User: What surface does this nanobody cover on its target, an inhibitor I9 domain-containing protein from Agaricomycetes?

Target: MSGKYIVVFKDHASQDQINDYVNQVTNNGGEVTQHYDTVLKGFAAEMPDHLLTSFQASDIIEYVEPDSIVTTQQ

Starting nanobody: DVQLVESGGGLVQPGGSLRLSCAASESHLRLLIMAWYRQGPGEQRELVAVIGRLGTSNYADSVKGRFTISRDNAKNMVYLLMSNLRPEDTAVYYCNRLGRSPWGQGTQVTVSS

Predicted starting complex, target first:
Amino acid sequence: MSGKYIVVFKDHASQDQINDYVNQVTNNGGEVTQHYDTVLKGFAAEMPDHLLTSFQASDIIEYVEPDSIVTTQQ
Amino acid sequence: DVQLVESGGGLVQPGGSLRLSCAASESHLRLLIMAWYRQGPGEQRELVAVIGRLGTSNYADSVKGRFTISRDNAKNMVYLLMSNLRPEDTAVYYCNRLGRSPWGQGTQVTVSS
């Protein structure tokens, strides 16, 4: 299963380190759809959900969030 | 489509402060990662600040130390507190989901003597 996510890196992450994660996304059949590099180091991606565990465990990733508007069921 | 509503802009003298507010037009929607952008006269929109769902914040160098992005998840609100305002901060300010449509109308901030 794949989902849309925003991946945000810590300020000290290098571009080479970020590119390694981009390659992990594409090597696993995902797609990076947007890059952020001025205020926020990160990217938006469609990627397999199984990458979440390894990304969330990363020393250089600050957080990963869903890239969607969430509606509340009443 | 979610409509985001910005408010709190106005005319202020240099060195002054304003607090901008951002809400979803529909109360059943939950804001996730949110950003403030601004667009000055004749300029492209630029990203000013980002806040994640759990409160982690990032800022453009031009506003670091002067602006504070915050959120109140119970009220489903995001804020931008702007302090020590300068004429170059004059712009229409938008809250937005990291550059994604739709954009709101924005709120005008004018810093002038």
């Amino acid at each position: 299963m794949s989902g849309k996510y925003i991946v945000v890196f810590k300020d000290h992450a290098s571009q080479d380190q970020i590119n390694d994660y981009v390659n992990q996304v594409t090597n696993n059949g995902g797609e990076v759809t947007q890059h952020y590099d001025t205020v926020l180091k990160g990217f938006a991606a469609e990627m397999p959900d199984h990458l979440l565990t390894s990304f969330q465990a990363s020393d250089i990733i600050e957080y990963v969030e869903p890239d969607s508007i969430v509606t509340t069921q009443q | 489509d979610v409509q985001l509503v910005e408010s709190g802009g106005g005319l202020v003298q240099p060195g002054g402060s304003l607090r901008l507010s951002c809400a979803a037009s529909e109360s059943h929607l939950r804001l996730l990662i949110m950003a403030w952008y601004r667009q000055g006269p004749g300029e492209q929109r630029e990203l000013v600040a980002v806040i994640g769902r759990l409160g982690t914040s990032n800022y453009a160098d031009s506003v670091k130390g002067r602006f504070t992005i915050s959120r109140d998840n119970a009220k489903n609100m995001v804020y931008l507190l702007m302090s020590n305002l300068r004429p170059e901060d004059t712009a229409v300010y938008y809250c937005n989901r990291l550059g994604r449509s739709p954009w709101g109308q924005g709120t005008q901030v004018t810093v002038s003597s």

Model: It covers a hydrophobic patch (target Ile6, Tyr36, Val39, Leu40, Tyr63), the acidic Glu62, Glu65 and Asp67, and the tail around Ile69. Numbering is sequential along each chain. All structures and binding effects here are computed, not measured.

User: Binder Tyr59 grazes target Val39, Leu98 rests on Ile6 and Tyr36, and Arg100 pairs with Asp67. What happens to affinity with Y59L, L98F and R100Y?

Model: Predicted affinity falls sharply. No reliable pose emerges, so new contacts are unknown, but losing the salt bridge probably contributes.

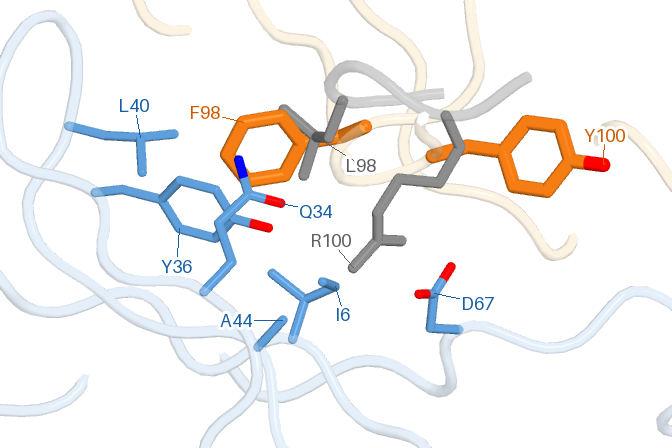
L98F and R100Y (old side chains gray, new orange) near target Ile6, Tyr36 and Asp67 (blue). Each close-up shows one of several predicted models, with close polar atoms joined by dashes; the text counts only contacts that most of the models share.

User: Binder Leu32 touches target Pro66 and Ser68. Would L32Y with Y59N be worth keeping?

Model: No, predicted binding declines steeply. The placement is uncertain; tyrosine may be too bulky beside target Pro66.

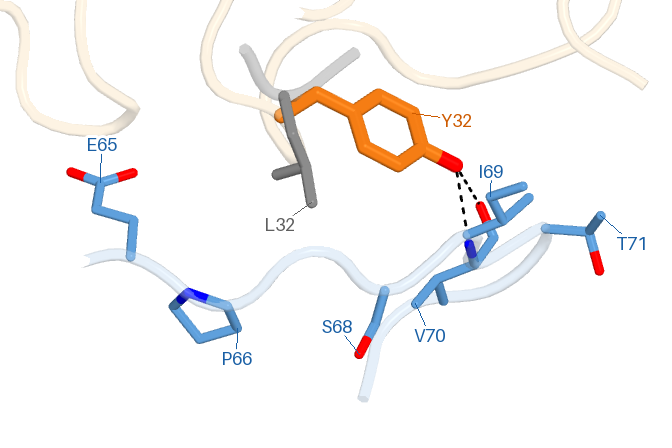
L32Y near target Pro66 and Ser68.

User: Binder Thr56 lies against target Glu62 and Tyr63. Do L32R and T56G damage the interface?

Model: Yes, modelled binding suffers badly, with no dependable pose. Arginine puts charge into a packing site and glycine removes a side chain, so either could hurt.

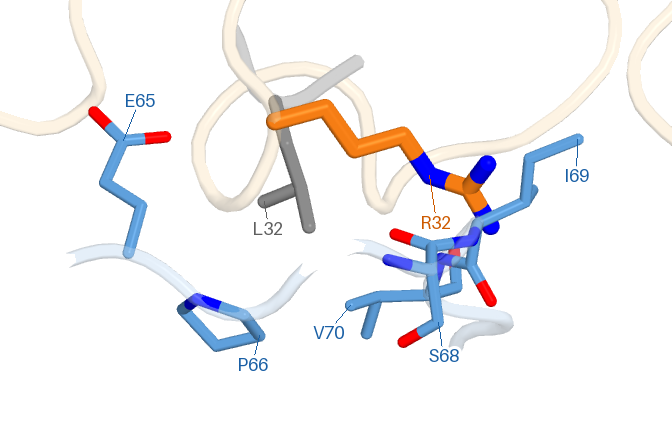
L32R, overlaid on the parent's pose, near target Pro66 and Ser68.

User: Binder His28 contacts target Thr71. Are H28V, L32F and R100G tolerated?

Model: No, much predicted affinity is lost. The pose is unresolved, though glycine cannot replace arginine's pairing with target Asp67.

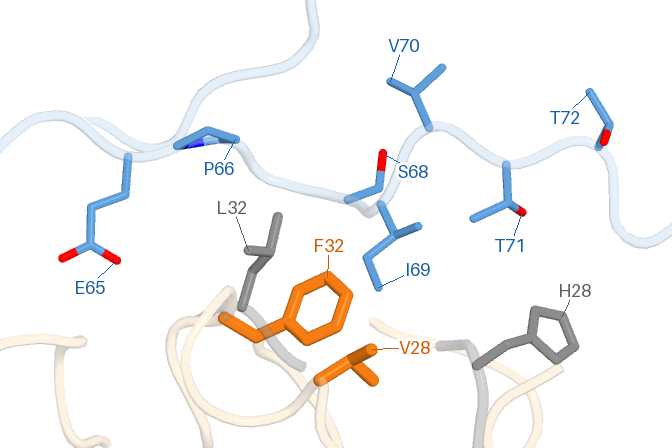
L32F and H28V near target Pro66 and Thr71.

User: Binder Arg30 has no steady partner, Val50 meets target Leu40, and Ile33 touches Ile6 and Tyr63, with a backbone hydrogen bond to Glu65. Stronger or weaker with R30Y, I33D and V50I?

Model: Far weaker, as predicted, with no settled pose. Burying aspartate against hydrophobic residues is a plausible cause.

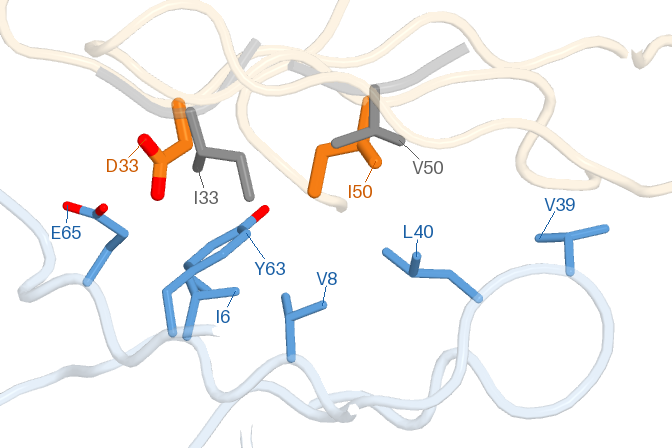
I33D and V50I near target Ile6, Leu40 and Tyr63.

User: Binder Asn58 sits against target Val39 and Leu40. Tighter or looser after R30W, N58M and L98I?

Model: Much looser in the model. Without a trustworthy pose, contacts cannot explain why.

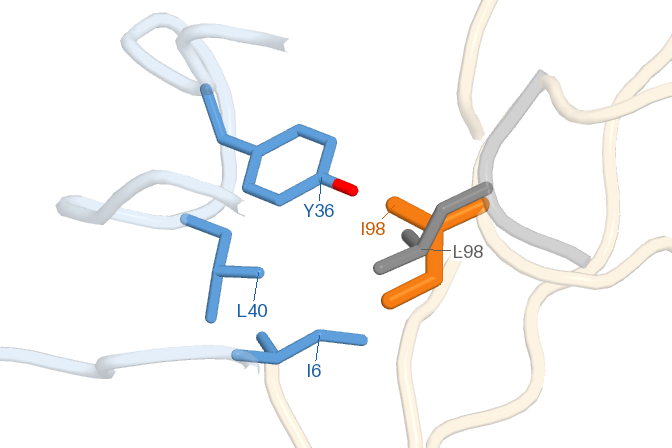
L98I near target Ile6 and Tyr36.

User: Binder Gly52 skims target Tyr63 and Glu65. How does affinity respond to H28A, G52Y and T56Y?

Model: Computed affinity drops heavily. The geometry is uncertain, but two new rings may crowd target Tyr63.

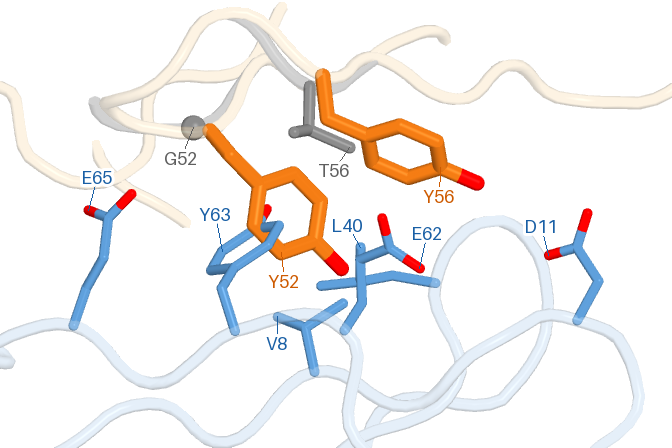
G52Y and T56Y, overlaid on the parent's pose, near target Glu62 and Tyr63.

User: Binder Leu54 brushes target Glu65. Are L54R, L98R and R100F worth adopting?

Model: No, predicted binding is far poorer, with no clear pose. The variant puts charge at a hydrophobic contact and removes it opposite target Asp67, probably mismatching both.

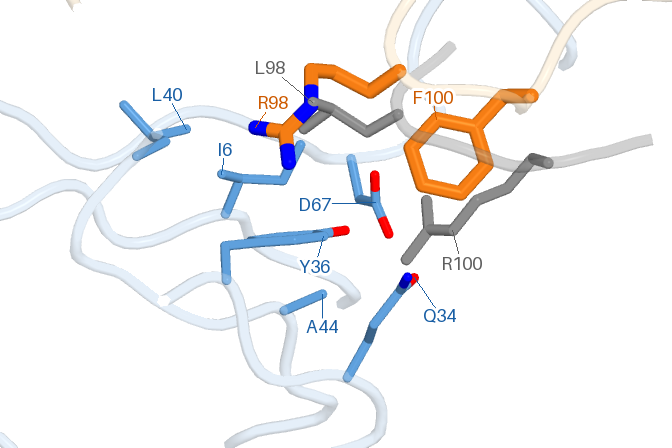
L98R and R100F near target Ile6, Tyr36 and Asp67.

User: Binder Leu29 lightly touches target Ile69 and Val70, while Arg97 pairs with Asp67 and leans on Ile69. Do L29W, T56M and R97W harm binding?

Model: Yes, it is expected to suffer greatly. No convincing pose forms, perhaps because the tryptophans add bulk while a salt bridge disappears.

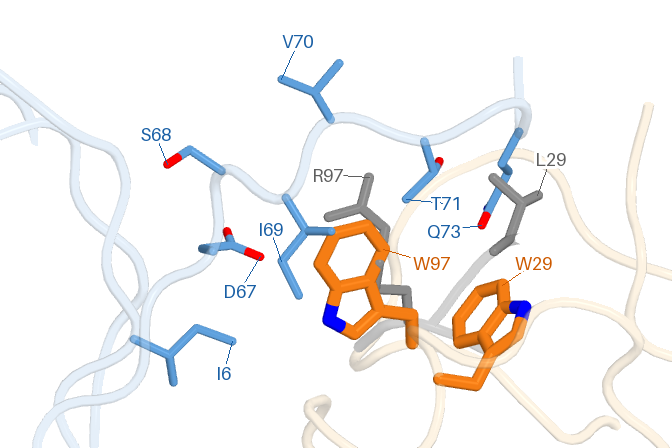
R97W and L29W near target Asp67, Ile69 and Val70.

User: Does affinity survive G52F, T56Y and N58Y, at positions facing target Tyr63 and Leu40?

Model: No, the predicted loss is large and the placement unclear. Three aromatic rings may not fit so close together.

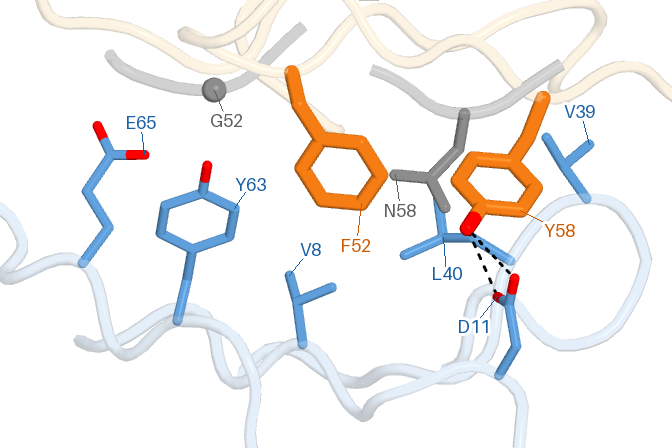
N58Y and G52F near target Leu40 and Tyr63.

User: Stronger or weaker with L32M, T56I and N58L, whose parent residues touch target Pro66, Tyr63 and Leu40, respectively?

Model: Much weaker in the prediction. There are no dependable contacts to show which mutation is responsible.

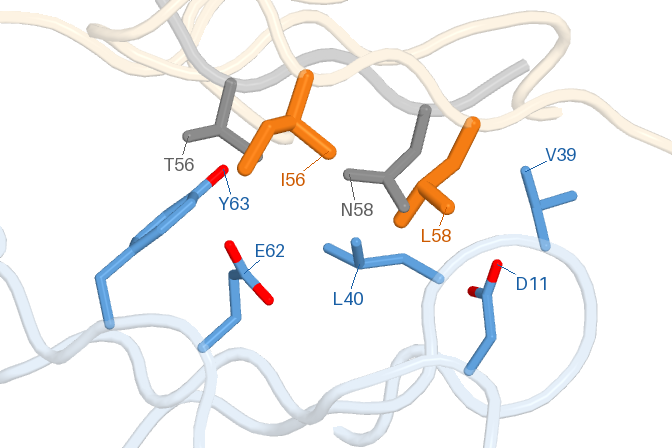
N58L and T56I near target Leu40, Glu62 and Tyr63.

User: Tighter or looser after R30N and V50Y, which replaces the valine on target Leu40?

Model: Far looser, computationally. The pose is undetermined; tyrosine may overfill valine's space.

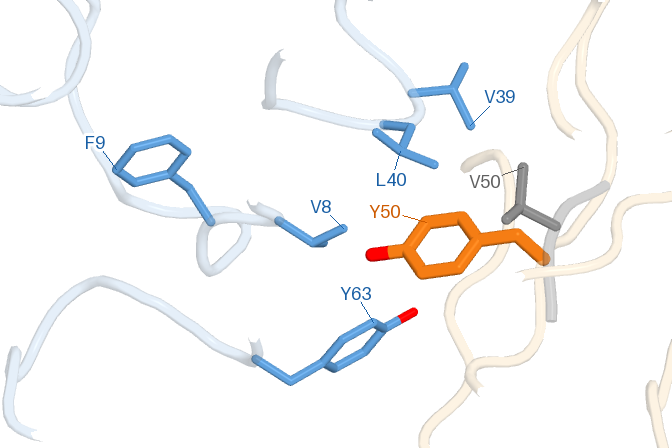
V50Y near target Val39, Leu40 and Tyr63.

User: Binder Arg53 makes a backbone hydrogen bond to target Glu65. What do R53K, T56I and R97Q do to affinity?

Model: Predicted affinity plunges, leaving no credible pose. Neutral glutamine cannot keep the salt bridge to target Asp67, a likely contributor.

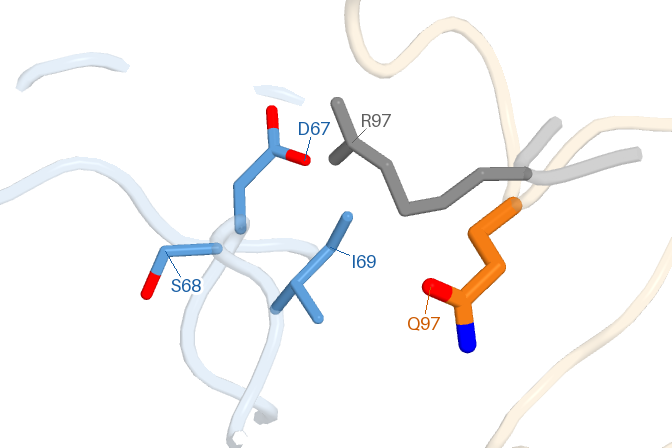
R97Q near target Asp67 and Ile69.

User: Would I33M and N58K be worth keeping? The old isoleucine covers target Ile6 and Tyr63, the asparagine Val39 and Leu40.

Model: Yes, predicted binding improves, and this variant becomes the parent. Met33 keeps target Ile6 and Tyr63 and packs against Val8 and Glu65, though the backbone hydrogen bond goes. Lys58 retains target Leu40 and forms a salt bridge with Glu62. Binder Arg53 also pairs with target Glu65, while Thr56 leaves Glu62.

Lysine probably suits this boundary, offering a hydrocarbon stem to the leucine and a positive tip to the acid. Neither mutation is tested alone.

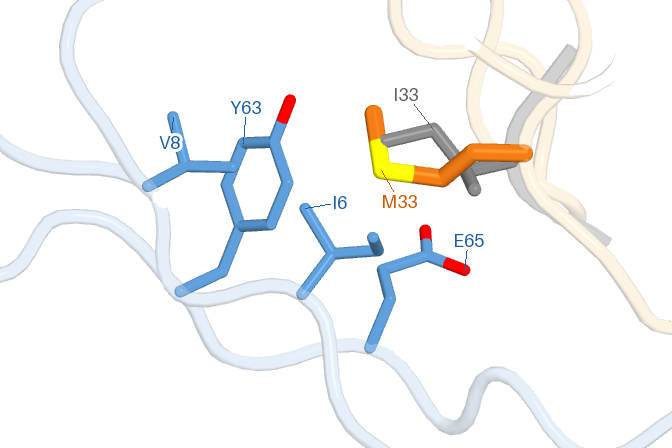
I33M near target Ile6, Val8, Tyr63 and Glu65.

User: In this parent, Leu29 has no stable contact, Gly52 grazes target Glu65, and Thr56 just reaches Tyr63. Do L29I, G52S and T56I damage the interface?

Model: No, they are predicted to benefit binding, and all three carry forward. Ile29 meets target Ile69, while Ser52 and Ile56 press on Tyr63. Binder His28 and Arg30 gain backbone-to-backbone hydrogen bonds with target Thr72 and Val70, respectively.

That strand-like pairing with the tail may outweigh the contacts lost between binder Leu32 and target Ser68, and between Met33 and target Val8 and Glu65. Credit belongs to the set.

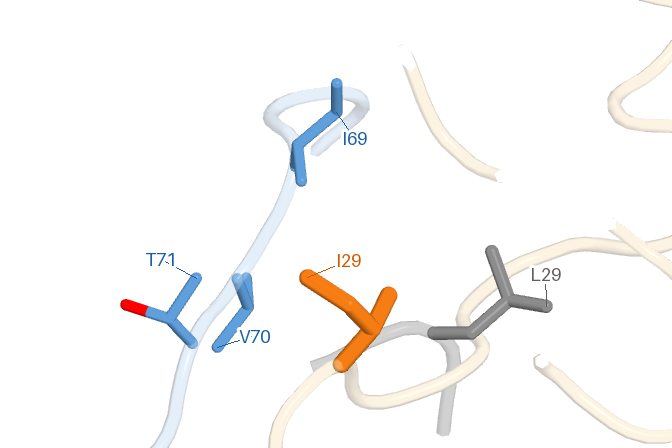
L29I near target Ile69, Val70 and Thr71, with the old binder overlaid on the new pose.

User: Binder Met33 now touches target Ile6 and Tyr63, and Arg53 has its backbone bond to Glu65. Are M33Y and R53K tolerated?

Model: No, predicted affinity falls a long way. Tyr33 touches target Val8, Tyr63 and Glu65 but loses Ile6, and Lys53 hardly reaches Glu65. Binder His28 also loses its bonds to target Thr72. The rigid ring may shift the binder, though the shorter lysine could matter too.

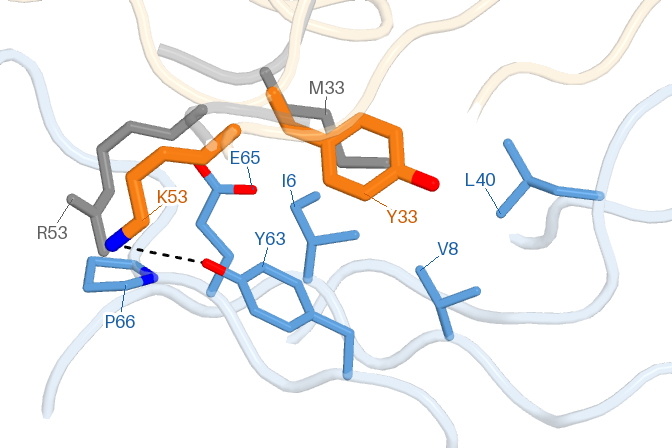
M33Y and R53K near target Ile6, Tyr63 and Glu65.

User: Binder His28 holds target Thr71 and Thr72, Arg30 holds Val70 and Thr72, and Ser101 has no regular partner. Stronger or weaker with H28V, R30S and S101G?

Model: Weaker, in the model. None of the new residues makes lasting contact, and binder Ile29 and Leu32 release target Ile69 and Val70. The old side chains may have helped position the loop for backbone pairing.

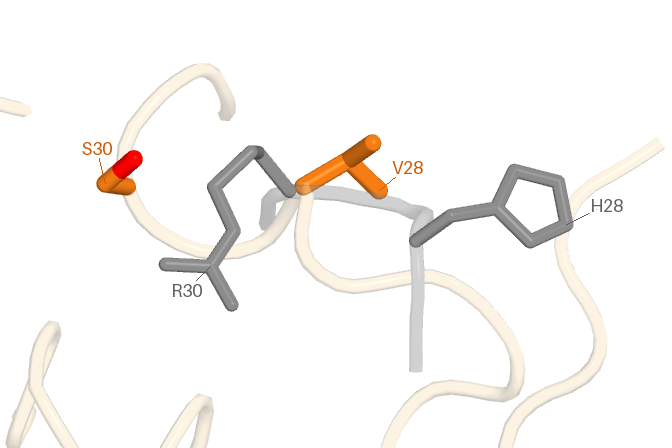
H28V and R30S, with the old binder overlaid on the new pose.

User: Binder Ile29 touches target Ile69, Lys58 bridges Asp11 and Glu62 while touching Leu40, and Arg97 grips Asp67's side chain and backbone. Tighter or looser after I29D, K58Q and R97K?

Model: Much looser, by prediction. Asp29 and Lys97 lack steady contacts, and Gln58 trades the salt bridges for a hydrogen bond to target Val39's backbone. Binder Val2 and His28 lose contacts with the tail. Positive charge alone seems insufficient at binder position 97, although any of these mutations could drive the decline.

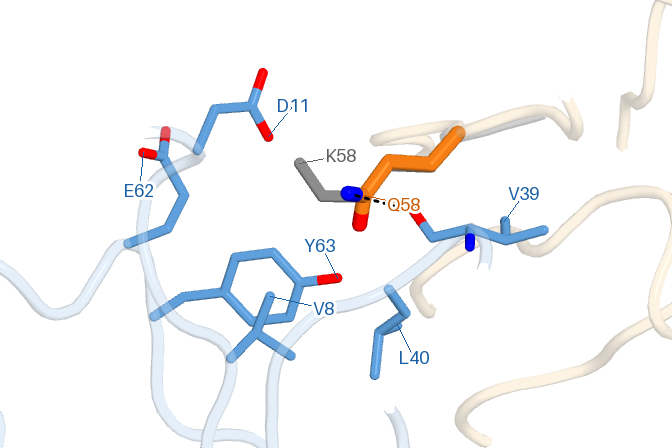
K58Q near target Asp11, Val39 and Glu62.

User: Which design comes out best overall?

Model: The one carrying L29I, I33M, G52S, T56I and N58K. Its predicted binding is far better than the starting nanobody's, with moderate confidence in the interface.

Final nanobody: DVQLVESGGGLVQPGGSLRLSCAASESHIRLLMMAWYRQGPGEQRELVAVISRLGISKYADSVKGRFTISRDNAKNMVYLLMSNLRPEDTAVYYCNRLGRSPWGQGTQVTVSS

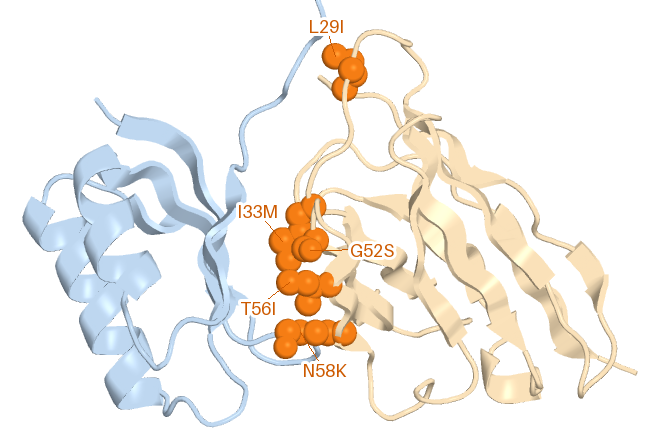
The final complex, with the target pale blue, the binder pale orange and the mutated side chains as orange spheres.

User: What does this target want from a binder?

Model: The predictions favor aliphatic packing bordered by positive charge. Binder Met33, Ile56 and Leu98 cover target Ile6, Tyr63 and Tyr36, with a small serine at 52 and leucine at 32 against target Pro66. Binder Lys58 complements target Asp11 and Glu62, while Arg97 and Arg100 converge on Asp67. Binder His28, Ile29 and Arg30 hold the target's tail through packing and backbone hydrogen bonds.

They disfavor new aromatic bulk at binder positions 32, 33, 50, 52 and 56, charge at 29, 33 or 98, and removing the salt bridges. Because every variant combines mutations, these single-position preferences remain inferences.